Antibody recognition of a GIY-YIG domain-containing protein

The starting design was an antibody Fv modelled against a GIY-YIG domain-containing protein from the Bacteroidota/Chlorobiota group. All structures and binding outcomes described here were computed by prediction, not measured.

Target sequence: MFYVYIIFSESLNIYYKGFSTNIETRLIYHNSGKSPYTSKANDWELLYYLSHETKREALIEEKRLKKLNRTSIENLISKFNK

Starting design: VH: QVQLQESGPGLVKPSQTLSLTCSFSGFPVNRNLIFFGWIRQPSGKGLEWLAHILRERDQFYNPSLKSRLTISKDTSKNQVSLKITSVTAADTAVYFCAHYNIDRLYFDYWGQGTLVTVSS VL: DIQMTQSTSSLSASVGDRVTITCRASQSVGIFLNWYQQKPGKAVKLLIYNADNLQSGVPSRFSGSGSGTDYTLTISSLQQEDFATYFCQQTENNPSTFGQGTKLEIK

Numbering runs sequentially along each chain. Antibody residues are marked heavy or light, and all others belong to the target.

The heavy chain made most of the interface. In CDR-H1, heavy Leu33 lay against Leu46, Leu47 and Phe80. CDR-H2 met a target strand, where heavy Arg55 hydrogen-bonded to the Tyr49 backbone and heavy Asp58 to Tyr49 and Ser51. Heavy His52 and heavy Tyr100 both hydrogen-bonded to Glu24, on a helix that also supported heavy Ile102, heavy Leu105 and light Phe32.

1. Heavy N30R left predicted binding essentially unchanged and was not kept. The CDR-H1 asparagine had hydrogen-bonded to Asn81. Arginine still rested against that residue but exchanged the bond for a salt bridge with Glu45, apparently an even trade.

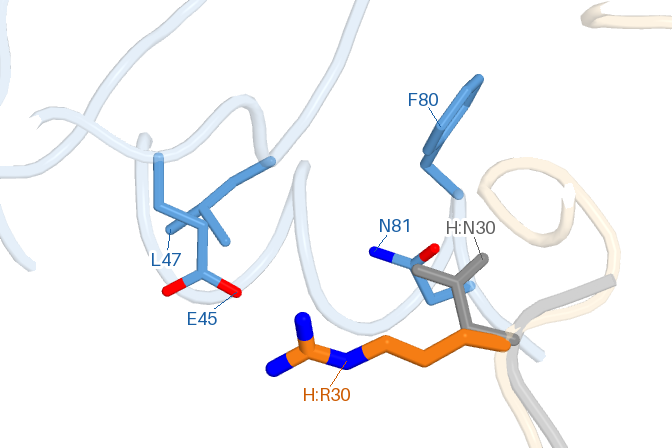
Heavy N30R is shown with the old side chain in gray, the new one in orange, and target Glu45, Leu47, Phe80 and Asn81 in blue. Each close-up shows one of several predicted models, with close polar atoms joined by dashes; the text counts only contacts that most of the models share.

2. Light N94T performed on a par with the starting design in silico and was set aside. The asparagine, in CDR-L3, only grazed Glu24, and threonine made no lasting contact, so there was probably little to lose.

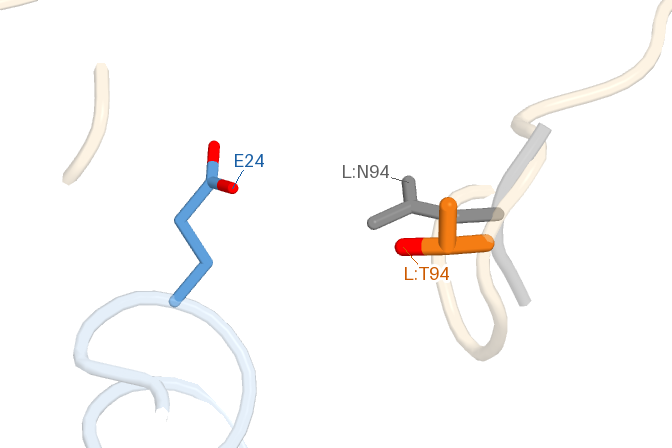
Light N94T is shown with target Glu24.

3. With light F32L the modelled interface improved, and this variant became the best design so far. Both side chains lay against Ile28 from CDR-L1. Elsewhere, heavy Arg104 gained contact with Asn31 and heavy Leu105 with Glu24, while heavy His52 lost its packing against Glu24. Heavy Asp103 lost a backbone hydrogen bond to Asn31, but also a close approach to the like charge of Glu45. The smaller leucine may have let CDR-H3 settle more comfortably.

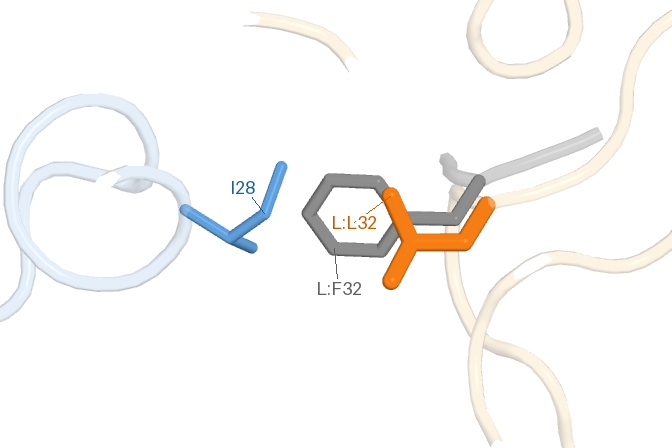
Light F32L is shown beside target Ile28.

4. Heavy R55K/D58S was predicted to weaken binding greatly and was discarded. Lysine kept one of the arginine's hydrogen bonds with Tyr49 but lost the other. Serine merely brushed Tyr3 and Tyr49, giving up the aspartate's bonds to Tyr49 and Ser51. The thinning of this polar network between CDR-H2 and the strand probably caused the decline, though the two substitutions were not separated.

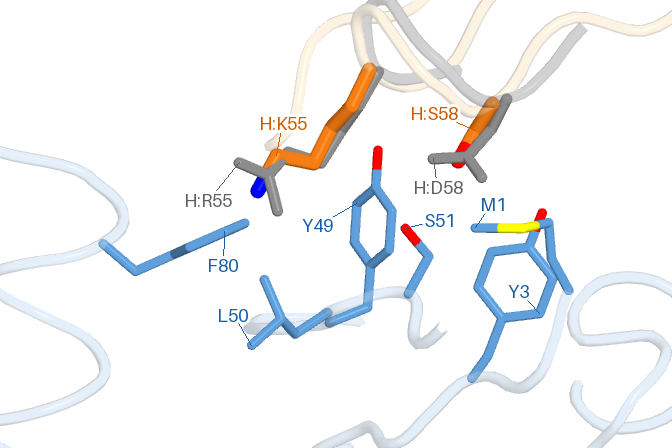
Heavy R55K/D58S is shown with target residues including Tyr3, Tyr49, Ser51 and Phe80.

5. Heavy L33S/R57L underperformed the best design so far in silico and was dropped. Heavy Leu33 had nestled among Leu46, Leu47, Tyr49 and Phe80, and heavy Arg57 in CDR-H2 had formed a salt bridge with Glu53. Neither replacement held a stable contact, and heavy Asn32 also came away from Phe80. Lost hydrophobic burial and lost charge pairing could both have contributed.

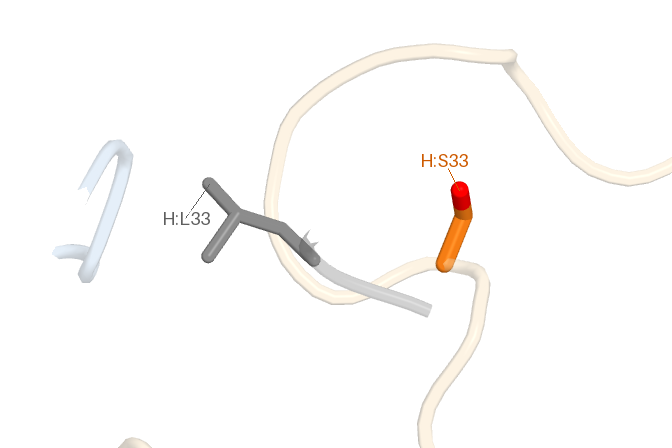
Heavy L33S is shown with the old binder laid onto the new pose and no target residue near enough to draw.

6. Heavy D103Y was inferior by the score, so aspartate stayed. Tyrosine preserved this CDR-H3 position's contact with Glu45 and its hydrogen bond to the Leu46 backbone. It also leaned on Leu46, while heavy Ile102 lost its own contact there. The bulky ring may have displaced a better-fitting neighbor.

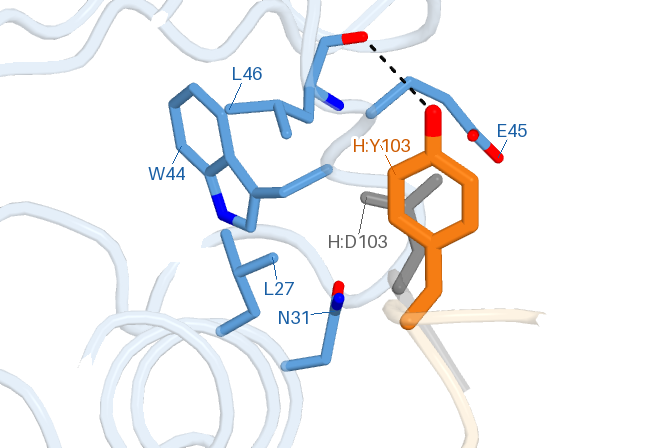
Heavy D103Y is shown among target Leu27, Asn31, Trp44, Glu45 and Leu46.

7. With heavy N32Y/L33W the modelled interface deteriorated, and neither substitution was retained. Tryptophan covered much the same hydrophobic patch as leucine, reaching Tyr48 in place of Tyr49 and adding a hydrogen bond to the Leu47 backbone. Tyrosine, however, only skimmed Asn81 and lost the asparagine's packing and hydrogen bond with Phe80. Two adjacent aromatics were perhaps too large for this part of the site.

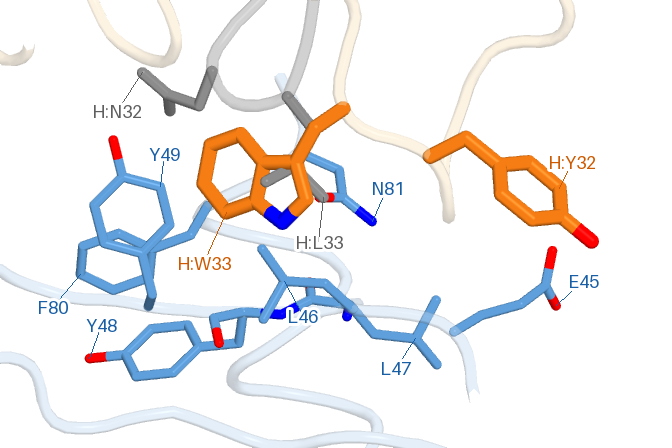
Heavy N32Y/L33W is shown with target Glu45 through Tyr49, Phe80 and Asn81.

8. Heavy N30R/Q59K was predicted to strengthen binding and was carried forward alongside light F32L. Arginine again traded a hydrogen bond to Asn81 for a salt bridge with Glu45. At heavy position 59 in CDR-H2, neither glutamine nor lysine touched the target consistently. Since heavy N30R alone had been neutral in the starting design, the contacts did not explain the gain, and neither substitution could be credited alone.

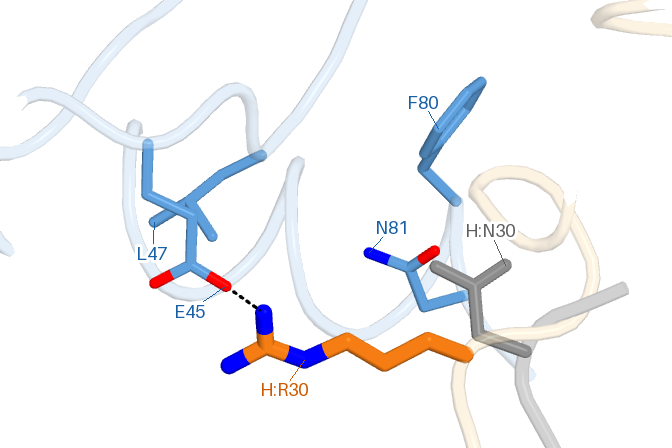
Heavy N30R is shown near target Glu45, Leu47, Phe80 and Asn81.

9. Heavy D58K underperformed by a wide margin in silico and was rejected. Lysine lay against Tyr3 and made none of the aspartate's hydrogen bonds to Tyr49 and Ser51. Heavy Leu54 also left Tyr49, and new contacts from heavy Leu33 to Tyr49 and heavy Phe60 to Glu24 did not compensate. The two target hydroxyls seemed to suit a short carboxylate acceptor, which a long cationic donor could not imitate.

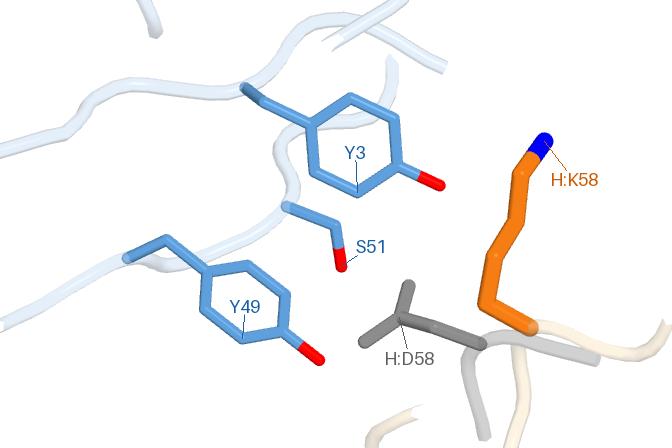
Heavy D58K is shown with target Tyr3, Tyr49 and Ser51.

10. Heavy R31S/N32L was predicted to impair binding and was not adopted. Heavy Arg31 had touched Lys82 and shared a backbone-to-backbone hydrogen bond with Asn81, which serine scarcely reached. Leucine stayed against Phe80 but lacked the amide to bond to its backbone. Heavy Arg30 also lost Glu45 and Asn81, although heavy Leu33 gained Tyr49. Together the substitutions appeared to loosen CDR-H1 from the target's C-terminal end.

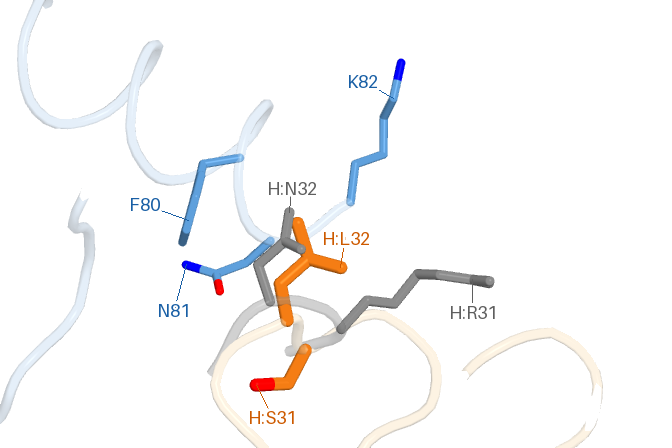
Heavy R31S/N32L is shown beside target Phe80, Asn81 and Lys82.

11. Heavy Y100Q was far inferior by the score, and tyrosine remained. From CDR-H3 it had both pressed against Glu24 and hydrogen-bonded to it, whereas glutamine made only glancing contact. Glutamine can also donate hydrogen bonds, so the reach and rigidity of the phenol ring probably mattered.

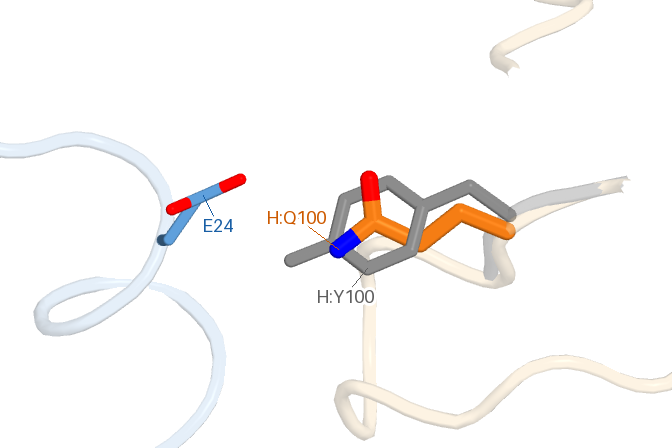
Heavy Y100Q is shown with target Glu24.

12. Heavy D103N outperformed the best design so far in silico and took its place. Asparagine kept the contact with Glu45 and the hydrogen bond to the Leu46 backbone, while heavy Arg57 gained contact with Met1. Removing a negative charge near Glu45 plausibly helped. Tyrosine had also removed that charge without benefit, which suggested that the side chain needed to stay compact too.

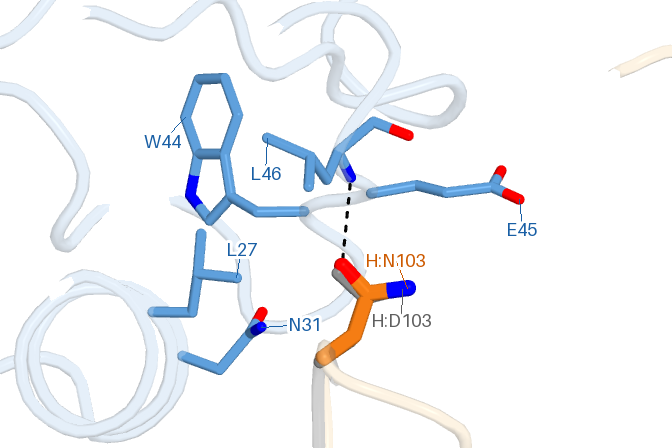
Heavy D103N is shown among target Leu27, Asn31, Trp44, Glu45 and Leu46.

13. With heavy F60P/N103P the modelled interface deteriorated sharply, and the pair was discarded. Heavy Phe60 in CDR-H2 had only brushed Tyr3, while heavy Asn103 had engaged Glu45 and Leu46. The variant could not be placed reliably on the target, so its contacts were unknown. Proline restricts the backbone and lacks an amide hydrogen, and it may have distorted either loop.

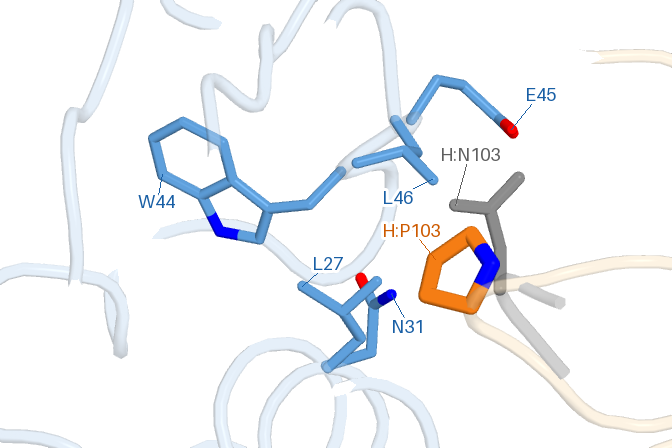
Heavy N103P is shown with target Leu27, Asn31, Trp44, Glu45 and Leu46.

14. Heavy D58L was predicted to impair binding severely and was not kept. No dependable bound arrangement emerged. Leucine resembles aspartate in shape but cannot make its side-chain hydrogen bonds to Tyr49 and Ser51. As with the serine and lysine variants, losing those bonds was a likely cause.

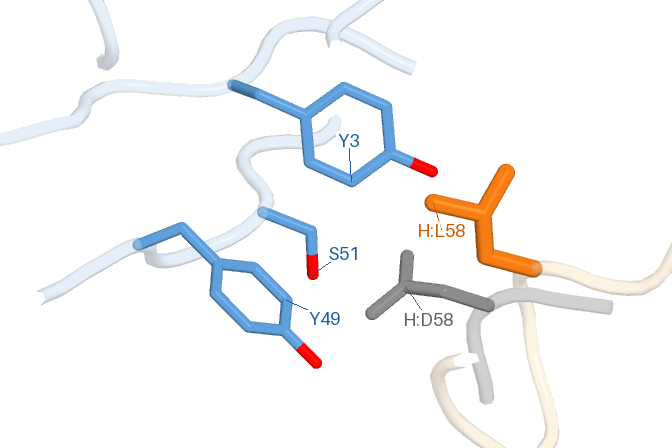
Heavy D58L is shown near target Tyr3, Tyr49 and Ser51.

15. Heavy R30K was about level with the best design so far by the score, and arginine was retained. Lysine kept the contact with Asn81 but not the salt bridge with Glu45, suggesting that this bridge contributed little.

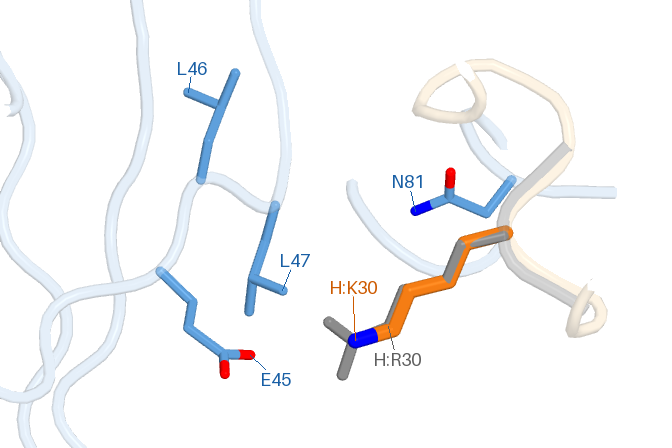
Heavy R30K is shown with target Glu45, Leu46, Leu47 and Asn81.

The best design overall was that of trial 12, combining light F32L with heavy N30R/Q59K/D103N. It far outperformed the starting design in silico, and its interface was predicted with confidence.

Final design: VH: QVQLQESGPGLVKPSQTLSLTCSFSGFPVRRNLIFFGWIRQPSGKGLEWLAHILRERDKFYNPSLKSRLTISKDTSKNQVSLKITSVTAADTAVYFCAHYNINRLYFDYWGQGTLVTVSS VL: DIQMTQSTSSLSASVGDRVTITCRASQSVGILLNWYQQKPGKAVKLLIYNADNLQSGVPSRFSGSGSGTDYTLTISSLQQEDFATYFCQQTENNPSTFGQGTKLEIK

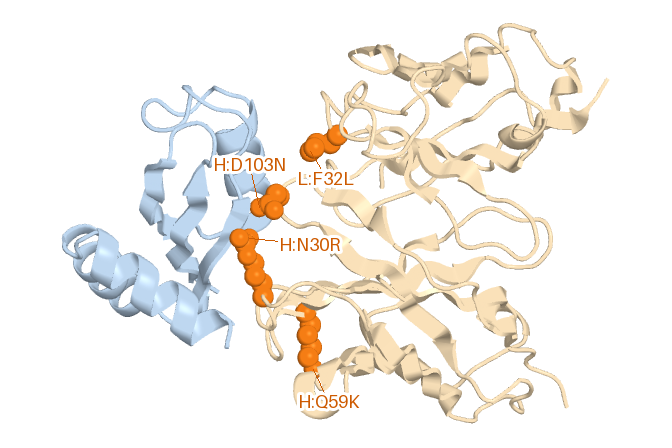
The whole final complex is shown with the target in pale blue, the binder in pale orange, and the side chains that differ from the start as orange spheres.

Against this target, the predictions favored two polar anchors: aspartate at heavy 58 to accept hydrogen bonds from Tyr49 and Ser51, and tyrosine at heavy 100 to reach Glu24. They favored leucine at heavy 33 for the patch of Leu46, Leu47 and Phe80, and asparagine at heavy 32 for the Phe80 backbone, although both positions were changed only in pairs. A compact neutral amide suited heavy 103 beside Glu45, and leucine was preferred to phenylalanine at light 32 against Ile28. Heavy 30 and light 94 tolerated the polar alternatives tried. The predictions disfavored replacing either anchor, stripping CDR-H1 of its contacts, crowding heavy 32, 33 or 103 with aromatic rings, and putting prolines at heavy 60 and 103 together.